# A minibinder for a bacterial DUF1905 domain-containing protein

Target sequence: MEWTWVGEIVEWRGPSPHHFVMTPDFVSLALREISPALTYGWGAIPVEVVLGATTFTTSLFPRGHDYAVPLKLAVRSAEGVSLGDRVHIAIRVRT

Starting binder sequence: SVEIEVSLPAYEEPEGLFKLYPVRIVKDGKVYKYGIPFFPEGDGLLPDEITDEQVIELVKEYIAENVDEVILLAILTAQ

Predicted complex (target, then binder):
């Protein structure tokens, strides 16, 4: 189970600032269909992510109708990407 | 009146990037539940060390100031 799209890096300053890319509708729908079988604590979904030349592991977390793909500072620095950039991103659900 | 409860994390991302803290909000007799993410790194803008108890207090303060935003997120996230 894997998907690729072009997404924009956005920020939520919430209780803690963080950067993420939201899943597009077709990914969000697919993830919601499988999430009861794959989620850990409040809907988190473990994934492997490919962003540019960097592959890393993290978890998606639900946000509204979609999921957020968090992008830690080290990954953003390695890829030279920032808030507002449009990036090619791929995720693969980990079991 | 509005009641806000934030609990110890229900999920911790294995590399420590974030935790999901269970939130329960009661407003106008309705109960809203949400797993709010907290990133201790804060993109470099937060103190180096922060305990779950300190995070719970920050999350409570954020929700008290942004209750309608968090309720909307809870509604939209519950499918």
């Amino acid at each position: 189970m894997e998907w690729t799209w072009v997404g924009e890096i956005v920020e939520w300053r919430g209780p803690s600032p963080h950067h993420f890319v939201m899943t597009p509708d077709f990914v969000s729908l697919a993830l919601r269909e499988i999430s009861p079988a794959l989620t850990y604590g409040w809907g988190a979904i473990p994934v492997e992510v490919v962003l540019g030349a960097t592959t890393f592991t993290t978890s998606l977390f639900p946000r509204g109708h979609d999921y957020a793909v968090p992008l830690k500072l080290a990954v953003r620095s390695a890829e030279g990407v920032s808030l507002g950039d449009r990036v090619h991103i791929a995720i693969r659900v980990r079991t | 009146s509005v009641e806000i409860e934030v609990s110890l994390p229900a999920y911790e991302e294995p590399e420590g990037l974030f935790k999901l803290y269970p939130v329960r909000i009661v407003k106008d007799g309705k109960v809203y539940k949400y797993g709010i993410p907290f990133f201790p790194e804060g993109d470099g803008l937060l103190p180096d060390e922060i305990t779950d108890e300190q995070v719970i207090e920050l999350v409570k303060e954020y929700i008290a100031e942004n209750v309608d935003e968090v309720i909307l997120l809870a509604i939209l996230t519950a499918q």

Structures and outcomes here are computed rather than measured, with each replacement judged by how a prediction model scores the interface.

## Helix 2 and the binder's loops

Trial 1. L76, in the binder's second helix, rests against target G64. What does L76E do?

Prediction: The modelled interaction is about the same, so the starting design stays. The glutamate only grazes target G64 and H65, which suggests that the leucine's contact contributes little.

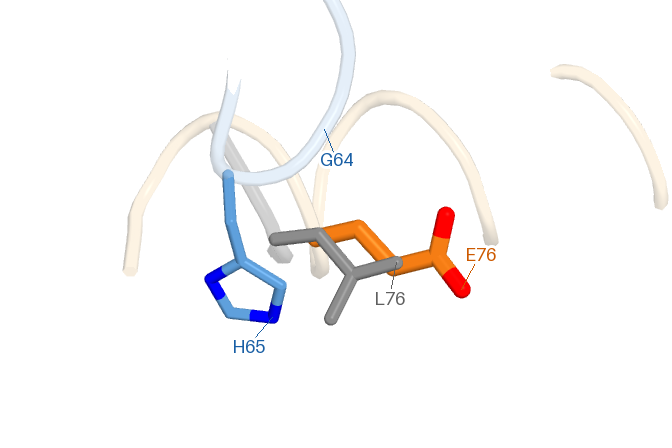
L76E beside target G64 and H65, with the old side chain in gray, the new one in orange and target residues in blue. The close-ups each come from a single predicted structure, whose polar contacts are dashed; only those that persist from model to model count as bonds in the text.

Trial 2. Binder loop residue D43 forms a hydrogen bond with target H19 and a salt bridge with target R76, while lying near the target's like-charged E11. How does D43E fare?

Prediction: It is expected to enhance affinity and becomes the best design so far. E43 keeps the salt bridge and trades the hydrogen bond for packing against target P17 and H19. The extra methylene may fit this surface better and ease repulsion from target E11.

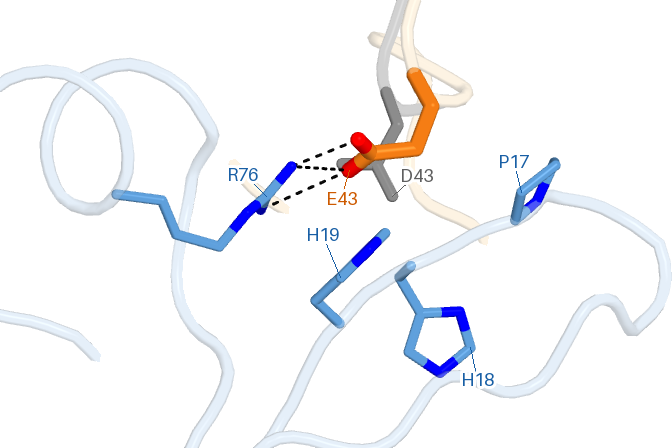
D43E with target P17, H18, H19 and R76.

Trial 3. Next door, binder G42 only brushes target P17. What follows from G42I?

Prediction: Predicted binding is weaker than for the best design so far, and glycine stays. The isoleucine meets target S16, but binder E43 loses its packing against target P17 and H19. The loop may need glycine's small size or backbone freedom to sit well.

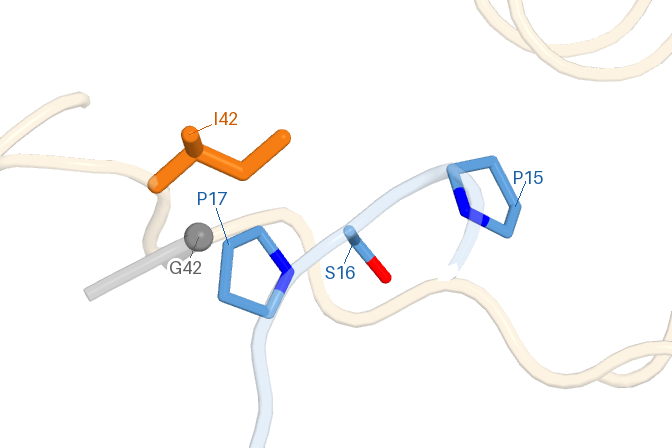
G42I next to target P15, S16 and P17.

Trial 4. In another binder loop, E13 lies against target T58, and L17 against target P70 and K72. What is the effect of E13D/L17D?

Prediction: The pair comes out ahead in the prediction, and both replacements are carried forward. D13 hydrogen-bonds to the backbone and side chain of target S59, while D17 forms a salt bridge with target K72. Elsewhere, binder E41 gains a hydrogen bond to the backbone of target L73, and binder E43 gains one to target H19. Both aspartates find plausible polar partners, but their contributions cannot be separated.

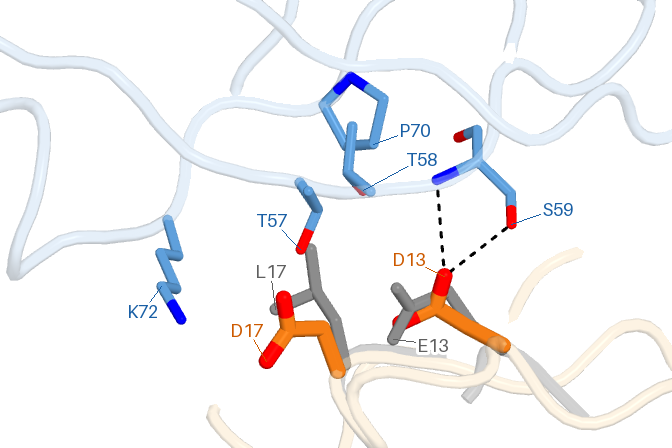
E13D/L17D with target T57, T58, S59, P70 and K72.

## The helices and strand 3

Trial 5. V59, in the binder's first helix, contacts target P15. How does V59P compare with the best design so far?

Prediction: It is far inferior by the score and is dropped. The proline still touches target P15, but binder E43 loses its contacts with target P17 and H19. Proline lacks the amide hydrogen that helical hydrogen bonding needs, so it probably distorts the helix and shifts other parts of the binder.

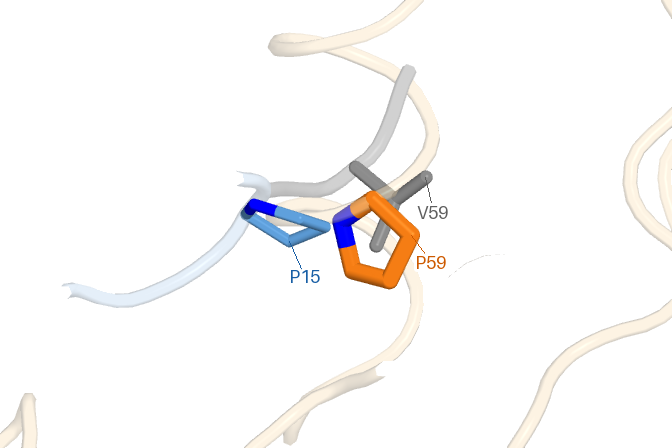
V59P beside target P15.

Trial 6. Binder F38, in strand 3, lies against target P15 and S16. Binder T77, in helix 2, touches target P62 and hydrogen-bonds to the backbone of target G64. What happens with F38R/T77V?

Prediction: The modelled interaction gets much weaker, and neither replacement is kept. R38 hardly reaches target P15 and S16, while V77 contacts target W42 and P62 but has no hydroxyl for the hydrogen bond. Binder Y11 and D13 also each lose a hydrogen bond to target S59. Lost aromatic packing, lost polar contacts or both could be responsible.

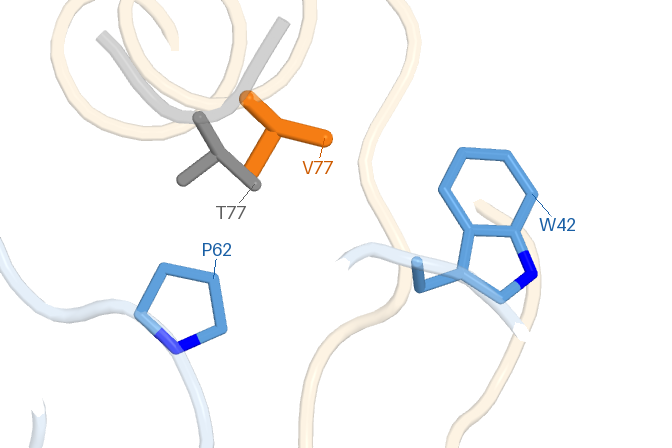
T77V near target W42 and P62, with the old binder laid onto the new pose.

Trial 7. Binder Y34, in strand 3, skims target W42 and P62, and binder loop residue E41 hydrogen-bonds to the backbone of target L73. Where does Y34R/E41P land?

Prediction: It comes out far behind, leaving the best design so far unchanged. R34 sits near another positive charge, target R63, and P41 makes no lasting contact with the target. Charge repulsion and a stiffened loop lacking its hydrogen bond are both plausible causes, and this trial cannot tell them apart.

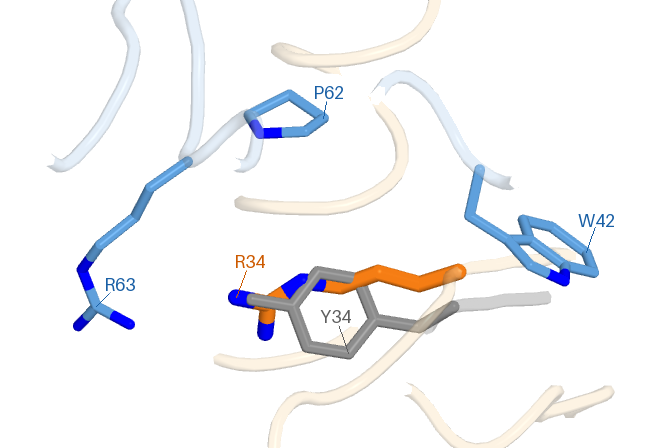
Y34R with target W42, P62 and R63.

## The loop after strand 3, with strand 2 and helix 2

Trial 8. Binder G42 still makes only glancing contact with target P17. What does a flexible, unbranched side chain do here, in G42M?

Prediction: It is expected to reduce affinity sharply and is set aside. The methionine settles against target P17, but binder E41 and E43 lose their hydrogen bonds to target L73 and H19, respectively. As with isoleucine, a local contact seems to come at the expense of the surrounding loop.

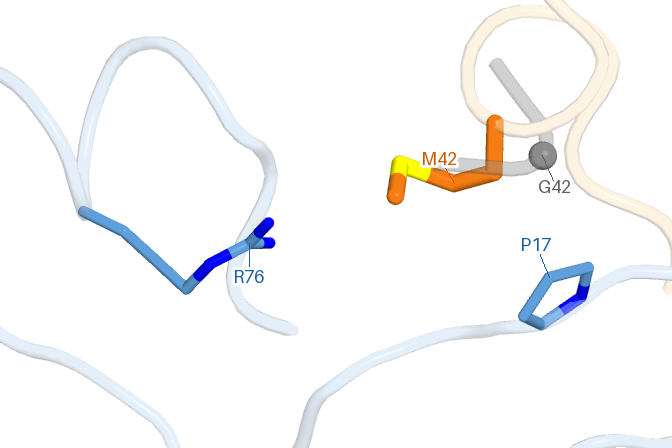
G42M with target P17 and R76.

Trial 9. In the same binder loop, F39 nestles against target H18, F61 and P70 and makes a backbone hydrogen bond with target S16. What comes of F39Q?

Prediction: Predicted binding is much weaker, so phenylalanine stays. Q39 retains the backbone hydrogen bond but loses the side-chain packing. A polar amide is probably a poor substitute for a nonpolar ring on this patch of aromatic and proline side chains.

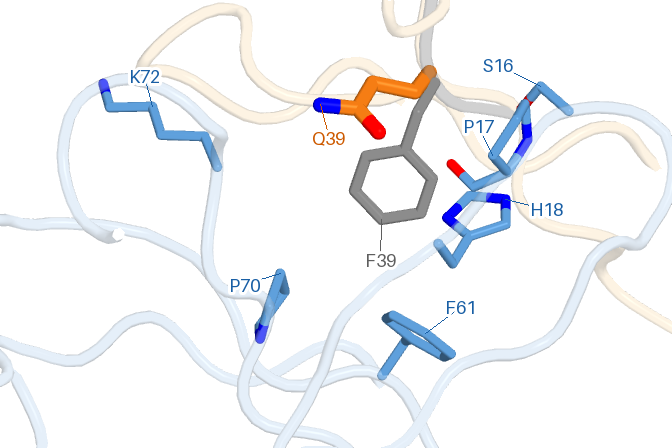
F39Q among target S16, H18, F61, P70 and their neighbours.

Trial 10. Binder P22, in strand 2, touches target W42, and binder L76 now lies against target G64 and H65. What does P22E/L76I change?

Prediction: The variant is about level by the score and is not adopted. E22 and I76 keep the same target partners as the residues they replace. Elsewhere, binder D13 gains packing against target T58 and S59, while binder E69 loses its hold on target W12. The two positions may be tolerant, or opposing effects may cancel.

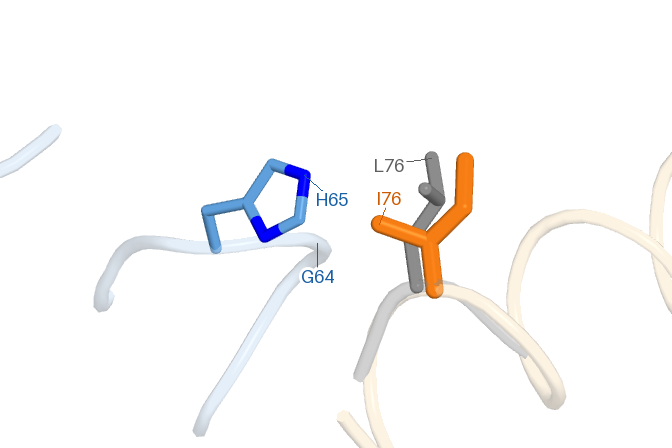
L76I beside target G64 and H65.

Trial 11. Binder E43 lies against target P17 and H19, hydrogen-bonds to that histidine and forms a salt bridge with target R76. How does E43L fare?

Prediction: It is superior by the score and becomes the best design so far. L43 gives up those polar contacts and only grazes target P15 and P17, while binder F18 gains contact with target P70 and binder K33 with target W42. The local contacts do not explain the gain. Perhaps the salt bridge is worth little, and removing the charge lets the binder settle better elsewhere.

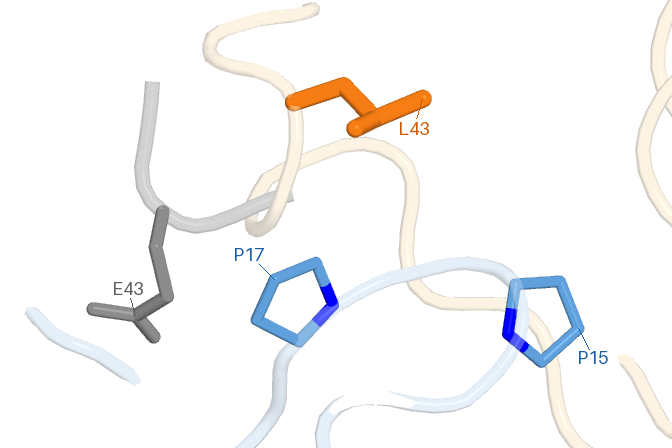
E43L near target P15 and P17, with the old binder superimposed on the new pose.

## Around target Y40 and W42

Trial 12. Binder loop residue Y11 contacts target Y40, A44 and S59, with a hydrogen bond to the serine. What is the result of Y11F?

Prediction: Predicted binding is essentially unchanged, and tyrosine stays. F11 lacks the hydrogen bond but sits against target Y40, G41 and A44. The hydroxyl therefore appears dispensable when the ring remains.

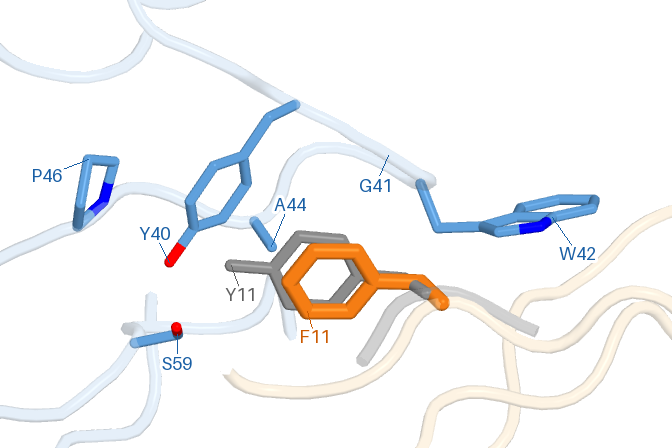
Y11F with target Y40, G41, A44, S59 and nearby residues.

Trial 13. Further along that binder loop, P14 has only slight contact with target S59. What does P14R do?

Prediction: The modelled interaction holds about steady, and the replacement is not kept. R14 hydrogen-bonds to target Y40 and touches target P46, but also approaches the target's positively charged R94. Repulsion may offset the new contacts.

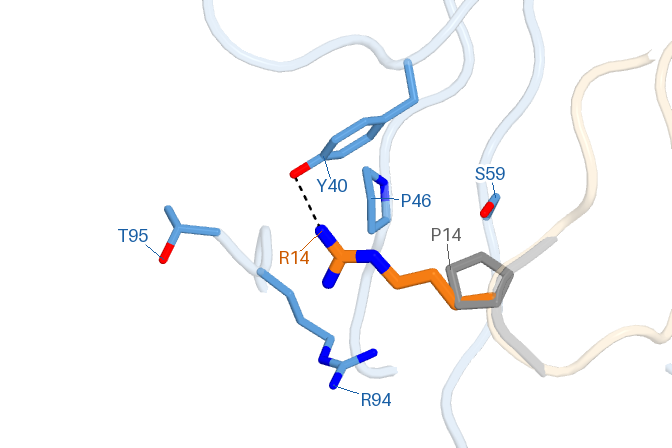
P14R with target Y40, P46, S59, R94 and T95.

Trial 14. In the binder's third strand, Y34 lightly brushes target W42 and P62, and G35 just reaches the same tryptophan. How does Y34F/G35D compare?

Prediction: It roughly ties with the best design so far, which stays in place. F34 has no persistent target contact, D35 only skims target W42, and binder K33 loses its contact with that tryptophan. Both replaced positions seem marginal to the interface, which may be why these side chains are tolerated.

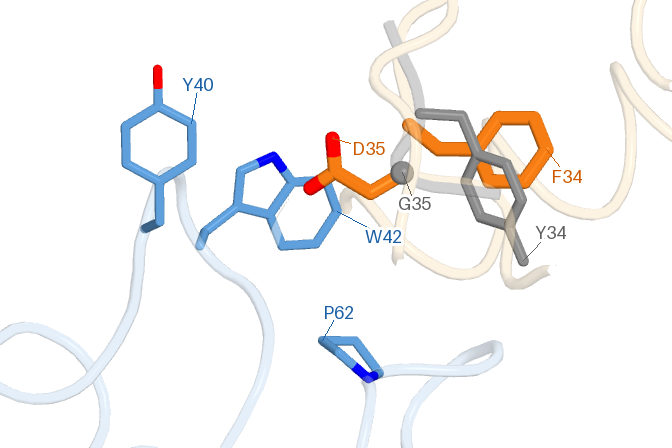
Y34F/G35D near target Y40, W42 and P62.

## Around target S16, P17 and H18

Trial 15. Binder G42, now followed by leucine, still just brushes target P17. What happens with a short, charged side chain, in G42D?

Prediction: The design falls far behind in the prediction and is discarded. D42 lies against target S16, P17 and H18 and hydrogen-bonds to the histidine, yet binder Y62 and E69 lose their packing against target W12. Branched, flexible and charged side chains all do worse here, which points to a need for glycine's size or backbone geometry.

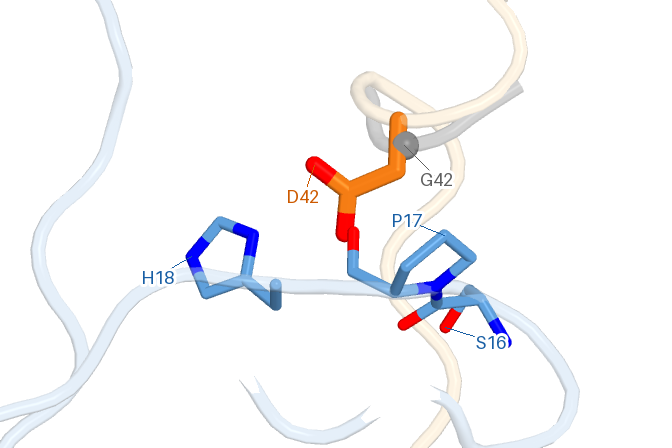
G42D beside target S16, P17 and H18.

Trial 16. Binder F39 holds its ring against target H18, F61 and P70, alongside its backbone hydrogen bond with target S16. What is the effect of F39Y?

Prediction: It is expected to reduce affinity, so phenylalanine is retained. Y39 keeps the backbone bond and the contacts with target H18 and P70, but loses target F61. The added hydroxyl probably shifts the ring, though the penalty is smaller than when glutamine removes the ring altogether.

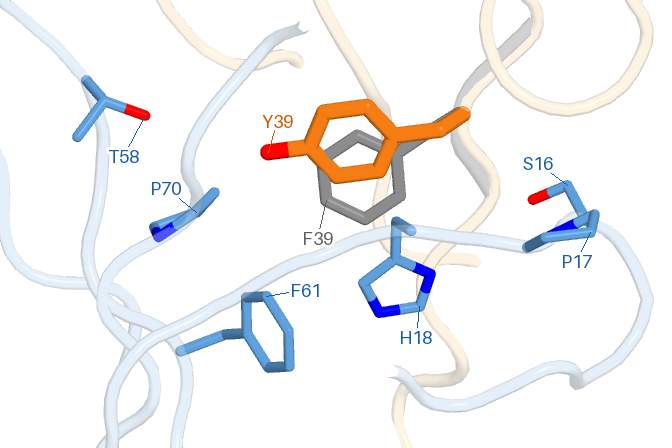
F39Y among target S16, P17, H18, T58, F61 and P70.

## The whole interface

The best design overall carries E13D/L17D/D43L relative to the start, with position 43 passing through glutamate on the way. Its predicted binding is much stronger than the starting design's, and its interface is modelled with confidence.

Final binder sequence: SVEIEVSLPAYEDPEGDFKLYPVRIVKDGKVYKYGIPFFPEGLGLLPDEITDEQVIELVKEYIAENVDEVILLAILTAQ

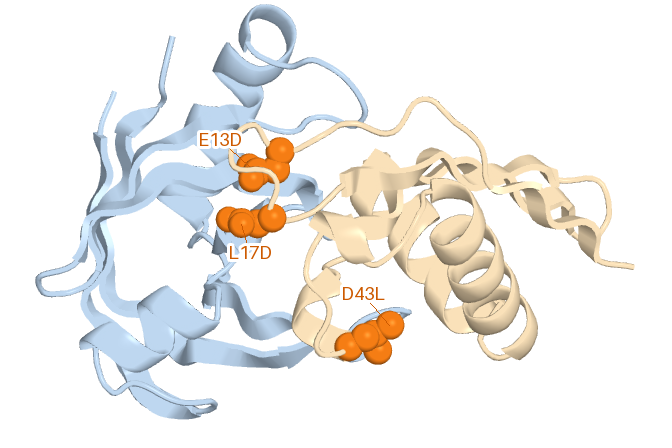
The final complex, with the target in pale blue, the binder in pale orange and side chains that differ from the start as orange spheres.

The predictions favor a binder that covers the target's aromatic residues and prolines with nonpolar side chains. The clearest case is phenylalanine at binder position 39, against target H18, F61 and P70. Binder F18, I36, P37, F38 and Y62 extend that cover over target W12, P15 and F61, though none is tested alone. At binder position 11, tyrosine and phenylalanine serve about equally.

Around this core, the predictions favor aspartates at binder positions 13 and 17, tested only as a pair, facing target S59 and K72. At binder position 43, they prefer leucine to either acidic residue, despite the lost salt bridge. Binder E41 and T77 supply hydrogen bonds to the target's backbone, although their individual value is unresolved.

The predictions argue against replacing binder G42, making position 39 more polar or putting proline into helix 1 at position 59, and against the pairs F38R/T77V and Y34R/E41P. Position 42 shows why the whole interface needs watching: every side chain tried there gains a local contact, loses others elsewhere and weakens predicted binding.